# Redesigning a nanobody against OmpA

The target is the outer membrane protein OmpA from Myroides guanonis, possibly just one domain of it: MKQLQQVIATLFVLVTTMVSAQGPSVTLKGKVYDKESQEGIEQAEIRLYDNKGSVLTTVITNSIGEYQLELESEEKRFKVEAKAKDYNQAEVLIDKSKQGLVVDFGLYRQVLPIEKSHLPTIYFDFDSSFLTEKAKEELKQVVSFMNTNPTVKVRVNAHTDTRGSSDYNDWLSSRRAARVKKWLIENGGIEKERIEELYFGKTQLSNSCKDGILCSKEQHQENRRCDFEIVTR

The starting nanobody, numbered sequentially along its chain: QVQLQESGGGLVQPGGSLRLSCAASGTGSFGYNVGWYRQAPGKERELVASITDDFAIVYAESVEGRFTISRDNVKNTLYLQMNSLKPEDTAMYYCRDMRRKSWGQGTQVTVSS

Predicted structure:
């Protein structure tokens, strides 16, 4: 009686071990973290895309920034994208692997939007490369912007009006650029590697006051300037 | 044309550490996605680790927690810190810029007692 019941139970256990195969899968796991603080980012979104740009799966990170997903695709390449509120997004292409992969994302917090109209143009007096008090006030805005955006590099573009020779104006515009750069370094504390300087003499006017045209003092003033280009990355 | 030069390989005992370096020279810098591959005798090259310019980092699971990839874009150099080395880590290690099909000369890592 005991032996017959044990035989039936053994056969029942053997019948229940059949498992439907769903094909091989590869584990993809990792962390999403704040690059500056090194702390995990909760509720970051991880999206997996195929090579055609279709979303295969989406998961979110736990309270310490960890995630895991199973990859059950025959595709050879995938894109993994990480997004989190108030952070820049990141992505990476990965090739199909026989072993599991660990994919970590160090995200930077979004900074204020960078717009070229946000940086002022500064102006110079006739035949001068010295910074006016108004120019110094406007350069403080450039310093504030660069401190708020510590990875940003700027290009200082210096110009003259048309009066005088091209050689003289090349020299004068070069001095204007150099003094702006020096002021940003010495008074703004900006690293020199974050500032490029260019000079154009009278070759890039902001108006129609080229040689041979009669122009007002105000029109010439518009050309005695430095403007700024944002050079990121 | 970017030229890649690996260094830092050698013979080390199990449990030891090595730091691999890859310097990029020539015209330009490392691309957006750069990494380390390895090839053991009789095996295919496999990804060890990669890092993008915005710090998406990929590791093979076999090296998780033991290896750390990093890049210095100012020095134009890629690093692989290898800790807790095992005999299975014995391979030729290659630096790669992922947008290029060319490979460096490699640096040999041998883990044996």
């Amino acid at each position: 009686m005991k032996q017959l019941q044990q035989v039936i139970a053994t056969l029942f256990v053997l019948v229940t071990t059949m498992v439907s195969a769903q094909g091989p899968s590869v584990t993809l796991k990792g962390k999403v973290y704040d690059k500056e603080s090194q702390e995990g980012i909760e509720q970051a979104e991880i999206r997996l895309y195929d090579n055609k740009g279709s979303v295969l799966t989406t998961v979110i990170t736990n309270s310490i920034g960890e995630y895991q997903l199973e990859l059950e695709s025959e595709e050879k390449r995938f894109k993994v994208e990480a997004k989190a509120k108030d952070y820049n997004q990141a992505e990476v292409l990965i090739d199909k692997s026989k072993q599991g992969l660990v994919v970590d994302f160090g995200l930077y917090r979004q900074v204020l939007p960078i717009e070229k109209s946000h940086l002022p143009t500064i102006y110079f007096d006739f035949d001068s490369s010295f910074l006016t008090e108004k120019a110094k006030e406007e350069l403080k805005q450039v310093v504030s912007f660069m401190n708020t955006n510590p990875t940003v590099k700027v290009r200082v573009n210096a110009h003259t009006d048309t009066r005088g020779s091209s050689d003289y104006n090349d020299w004068l515009s070069s001095r204007r650029a150099a003094r702006v750069k020096k002021w940003l370094i010495e008074n703004g504390g900006i690293e020199k590697e974050r500032i490029e300087e260019l000079y154009f003499g009278k070759t890039q006017l902001s108006n129609s006051c080229k040689d041979g045209i009669l122009c007002s003092k105000e029109q010439h003033q518009e050309n005695r300037r430095c403007d700024f280009e944002i050079v990121t990355r | 044309q970017v030229q890649l030069q690996e260094s830092g390989g050698g013979l080390v005992q199990p449990g030891g550490s090595l730091r691999l370096s890859c310097a990029a020279s020539g015209t330009g810098s490392f691309g957006y996605n750069v990494g380390w591959y390895r090839q053991a005798p009789g095996k295919e090259r496999e990804l060890v680790a990669s890092i993008t310019d915005d710090f998406a980092i990929v590791y093979a699971e076999s090296v998780e927690g033991r290896f750390t990839i990093s890049r210095d874009n100012v020095k134009n150099t890629l690093y692989l810190q290898m800790n807790s080395l095992k005999p299975e880590d014995t391979a030729m290690y290659y630096c790669r810029d992922m947008r290029r099909k060319s490979w460096g000369q490699g640096t040999q890592v041998t883990v044996s007692s």

All structures and outcomes here are computed, so each change in binding is a prediction, not a measurement.

1. The first round makes the substitution I57Y in the nanobody's CDR2, and the modelled interface improves. Isoleucine holds the target's D104 through a hydrogen bond between backbones. Tyrosine keeps that bond and adds one to the target's K35, probably because it offers a polar tip that isoleucine lacks. The I57Y design becomes the incumbent.

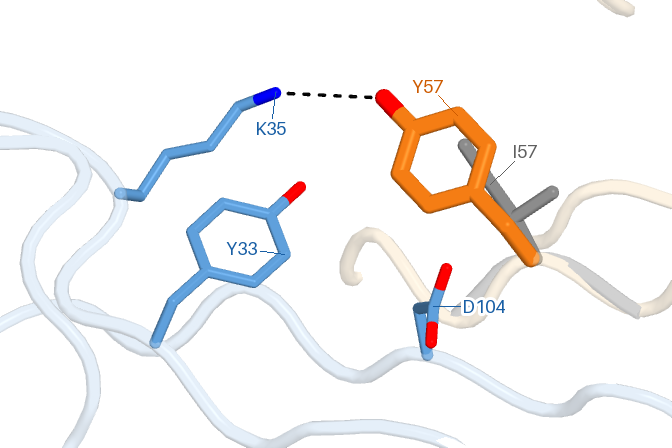
I57Y beside the target's Y33, K35 and D104, with the old binder laid onto the new pose, the old side chain gray, the new one orange and target residues blue. In every panel, a dashed line is a polar contact in that particular model; the discussion ignores those that don't recur across predictions.

2. D97S, in CDR3, ranks worse. The aspartate sits near the target's D167, another negative charge, while serine makes no lasting contact with the target. Removing a repulsion might be expected to help, so the contacts leave this result unexplained. D97 stays.

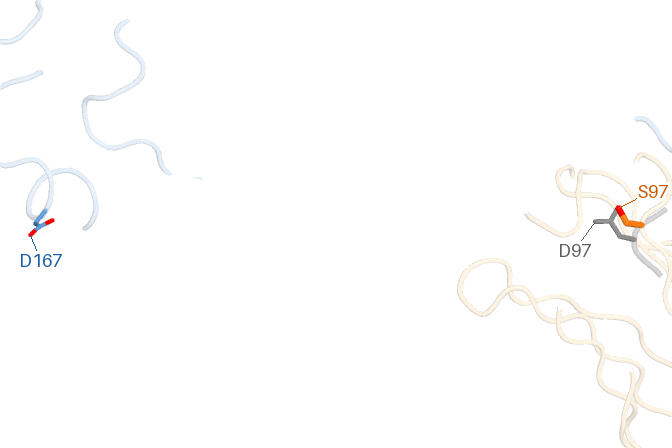
D97S and the target's D167.

3. Further along CDR3, R100P brings a large predicted loss. Arginine forms a salt bridge with the target's D167, and with proline the calculation cannot place the nanobody reliably. Proline removes the charge and constrains the backbone, either of which could be responsible.

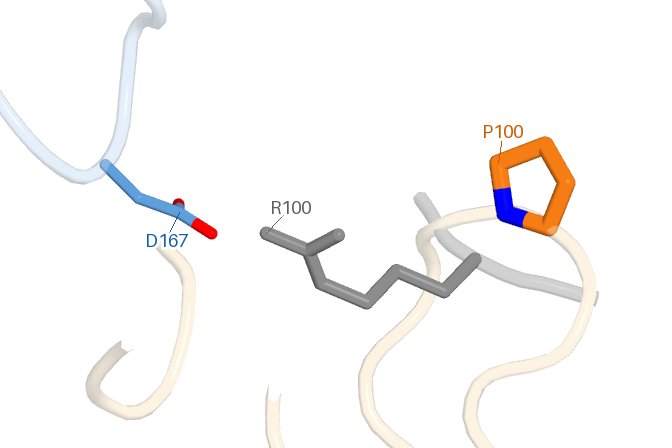
R100P near the target's D167, with the variant laid onto the earlier design's pose.

4. N33Q, in CDR1, leaves the ranking essentially unchanged. Both amides form a hydrogen bond to the backbone of the target's L93. The longer glutamine also rests against L93 and neighboring V92, but this brings no clear advantage, and the incumbent keeps N33.

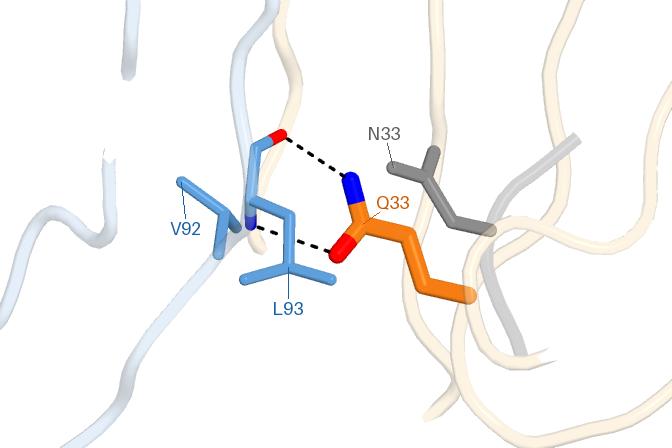
N33Q with the target's V92 and L93.

5. The calculation strongly disfavors A56Y in CDR2. Alanine's methyl group nestles against V92 and F105, hydrophobic residues on the target's strands. The tyrosine variant finds no convincing binding arrangement, which suggests that the space is too tight for a ring.

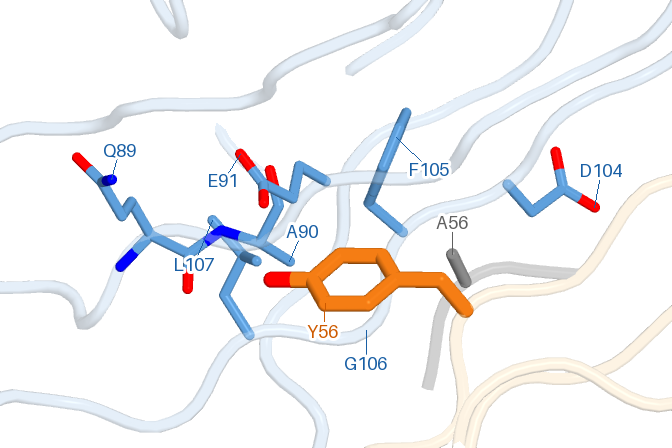
A56Y among the target's Q89 to E91 and D104 to L107, with the variant laid onto the earlier design's pose.

6. With R100K, the modelled interface deteriorates sharply. Lysine preserves the positive charge, yet the salt bridge to the target's D167 disappears, no stable contact replaces it, and the nanobody moves. Taken with the proline result, this suggests that arginine's reach and broad guanidinium group matter here, beyond charge alone.

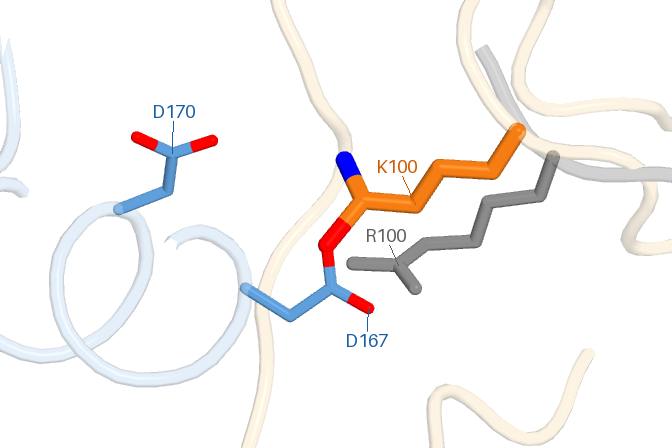
R100K near the target's D167 and D170, with the old binder laid onto the new pose.

7. F55G, in CDR2, is a predicted loss. The phenylalanine lies against the target's K35, G106 and Y108, and its backbone forms a hydrogen bond with that of G106. Glycine retains only the bond, and the nanobody settles differently. The ring's packing, or the greater rigidity of a non-glycine backbone, seems to be worth keeping.

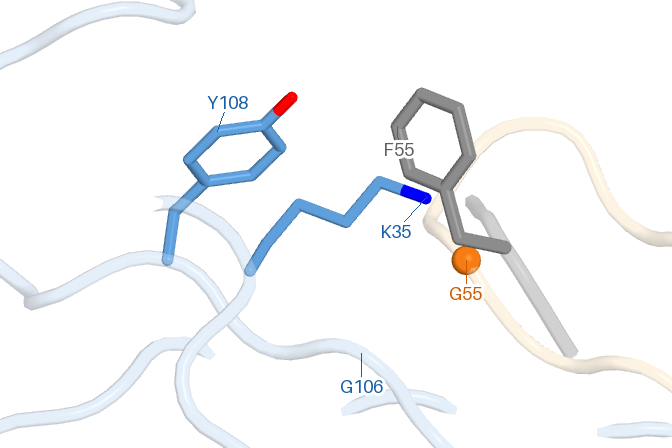
F55G with the target's K35, G106 and Y108.

8. Also in CDR2, D53R ranks below the incumbent. Aspartate only grazes the target's Y199, whereas arginine lies along E197 and L198 and forms a hydrogen bond to the E197 backbone. These added contacts do not account for the decline, and they show that touching more of the target need not make a better design.

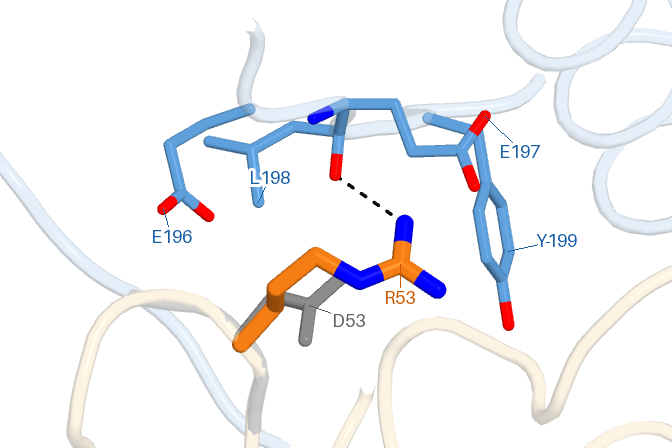
D53R beside the target's E196 to Y199, with the old binder laid onto the new pose.

9. A56E is heavily disfavored by the calculation. Alanine's fit against the target's V92 and F105 gives way to a complex that cannot be modelled with any certainty. Glutamate is both larger and charged, and burying a carboxylate against these nonpolar side chains is likely to be costly.

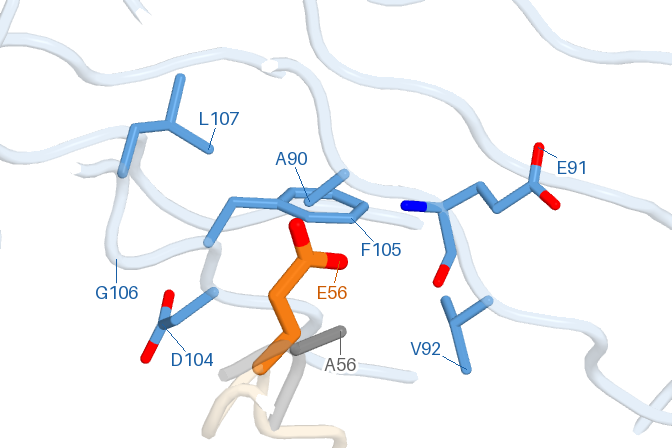
A56E among the target's A90 to V92 and D104 to L107, with the variant laid onto the earlier design's pose.

10. Y59I, at the end of CDR2, ranks far worse. The tyrosine residue pairs its backbone with that of the target's V102, and the isoleucine variant has no dependable placement. Isoleucine could in principle make the same bond, so the contact does not explain the loss. The ring may help support this stretch of the nanobody.

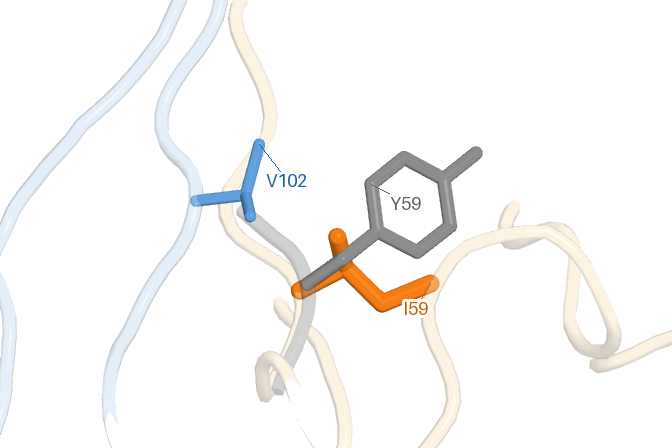
Y59I and the target's V102.

11. T52A, in CDR2, yields a large predicted gain. Threonine and alanine both touch the target's V92, but with the smaller residue the nanobody repositions. Its Y32 now leans on the target's E91, and its M98 on the target's L93. Trimming the branched, polar side chain plausibly lets the surfaces fit together better. The new incumbent carries both I57Y and T52A.

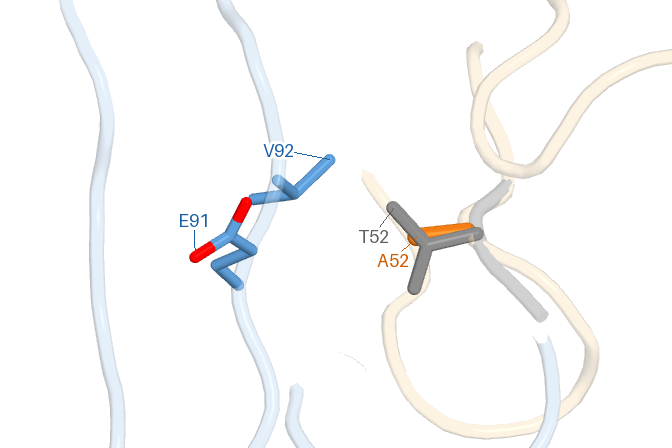
T52A with the target's E91 and V92, with the old binder laid onto the new pose.

12. F55Y makes no appreciable difference to the ranking. In the new incumbent, the phenylalanine contacts the target's N88, A90, Y108 and T148. Tyrosine shifts the nanobody and keeps the A90 and Y108 contacts, along with the backbone bond to G106. Either ring appears to serve, and F55 is retained.

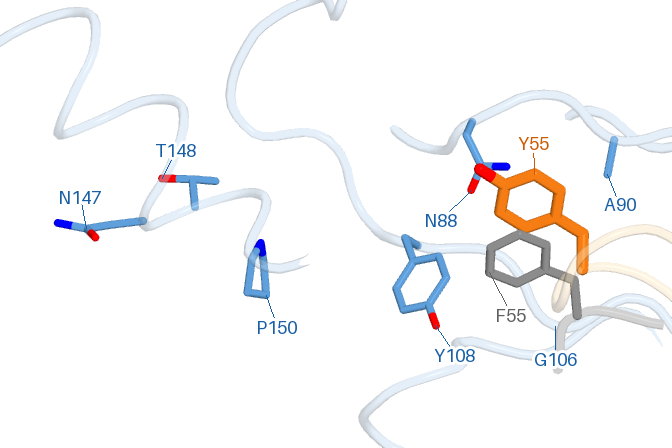
F55Y among the target's N88, A90, G106, Y108, N147, T148 and P150.

13. F55G returns, now alongside T52A, and the modelled interface deteriorates severely. Without the ring that covers the target's N88, A90, Y108 and T148, no trustworthy arrangement emerges. The penalty is greater than in round 7, perhaps because the repositioned nanobody depends more on this side chain.

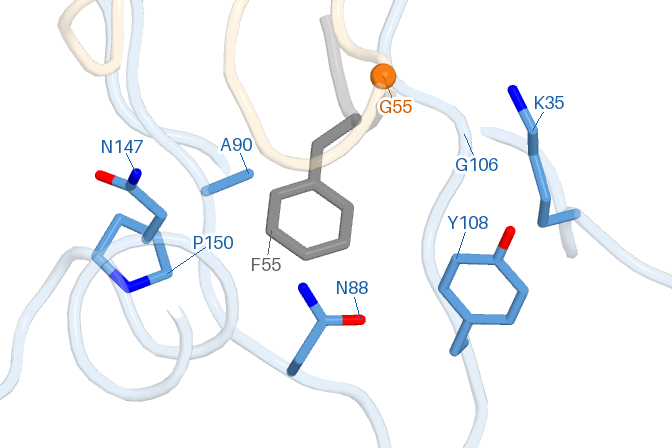
F55G near the target's K35, N88, A90, G106, Y108, N147 and P150, with the variant laid onto the earlier design's pose.

14. A56K produces a steep predicted loss. Alanine still sits against the target's V92 and F105 in the incumbent, but with lysine the nanobody's position becomes uncertain. Since a positive charge fares as poorly as a negative one, and neutral tyrosine also does badly, size looks like the shared problem.

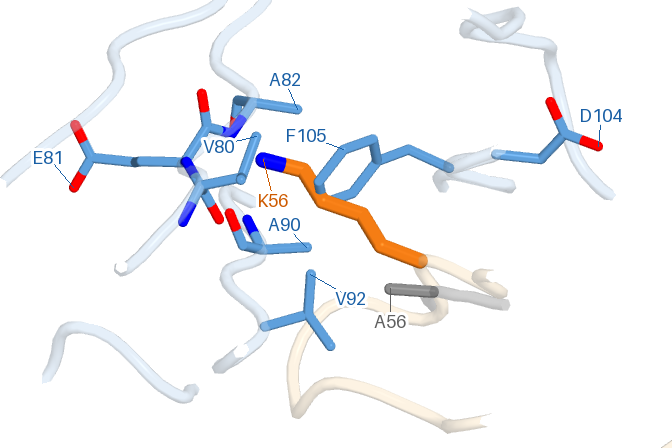
A56K among the target's V80 to A82, A90, V92, D104 and F105, with the variant laid onto the earlier design's pose.

15. The calculation ranks Y59N far below the incumbent. Tyrosine's backbone bond to the target's V102 is again the starting contact, and asparagine, like isoleucine, leaves the complex poorly defined. Neither a polar nor an aliphatic replacement preserves the predicted interface, which hints at a structural role for the ring that the contacts do not reveal.

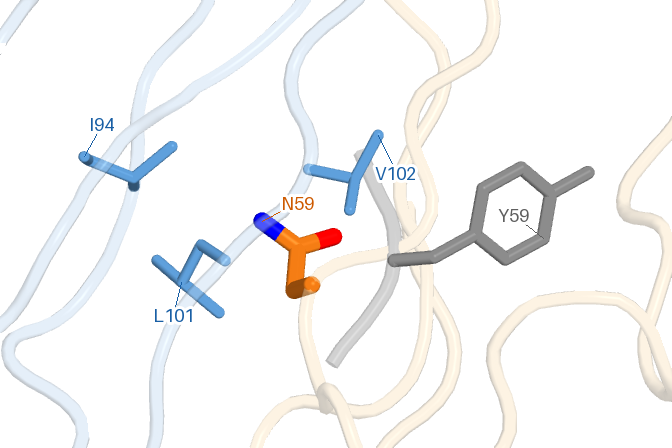
Y59N near the target's I94, L101 and V102, with the variant laid onto the earlier design's pose.

16. A56I ranks much worse. Isoleucine keeps alanine's contacts with the target's V92 and F105 and extends to A90 and E91, but the nanobody is displaced. Its Y32, Y37 and A52 lose their packing against the target's E91, D95 and V92, respectively. Even a hydrophobic side chain seems to act as a wedge here when it is larger than a methyl group.

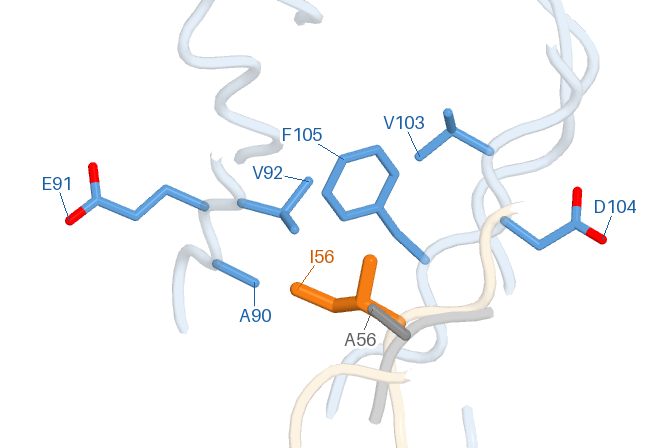
A56I among the target's A90 to V92 and V103 to F105, with the old binder laid onto the new pose.

The best design overall carries I57Y and T52A. It ranks far above the starting nanobody, and its interface is predicted with confidence.

Its sequence is: QVQLQESGGGLVQPGGSLRLSCAASGTGSFGYNVGWYRQAPGKERELVASIADDFAYVYAESVEGRFTISRDNVKNTLYLQMNSLKPEDTAMYYCRDMRRKSWGQGTQVTVSS

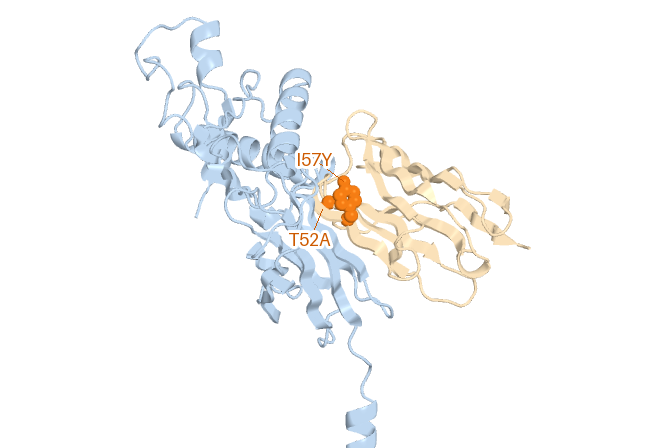
The final complex, with the target pale blue, the binder pale orange and the side chains that differ from the start shown as orange spheres.

For this target, the predictions favor a binder that runs alongside an exposed strand. The nanobody's F55, Y57, Y59 and E61 pair their backbones with the target's G106, D104, V102 and G100. Beside that seam, the nanobody's V58 covers the target's V92, I94 and V103. Polar contacts surround this core: the nanobody's E61 and E44 form salt bridges with the target's K29 and K98, and its R99 with the target's E91 and E191. None of V58, E61, E44 or R99 is varied, so their individual worth is untested.

Where the nanobody faces the target's V92, the calculation prefers small side chains, with alanine at both 52 and 56. It favors an aromatic ring at 55, tyrosine at 57 to reach the target's K35, and the original tyrosine at 59. Asparagine and glutamine do about equally well at 33. Arginine is preferred at 100, although its salt bridge to the target's D167 is seen before T52A and is not among the final contacts.

The predictions argue against bulk at 56, glycine at 55 and giving up Y59 or R100. They also caution against judging a substitution by its local contacts alone: D53R adds contacts and D97S removes an apparent repulsion, yet both rank worse.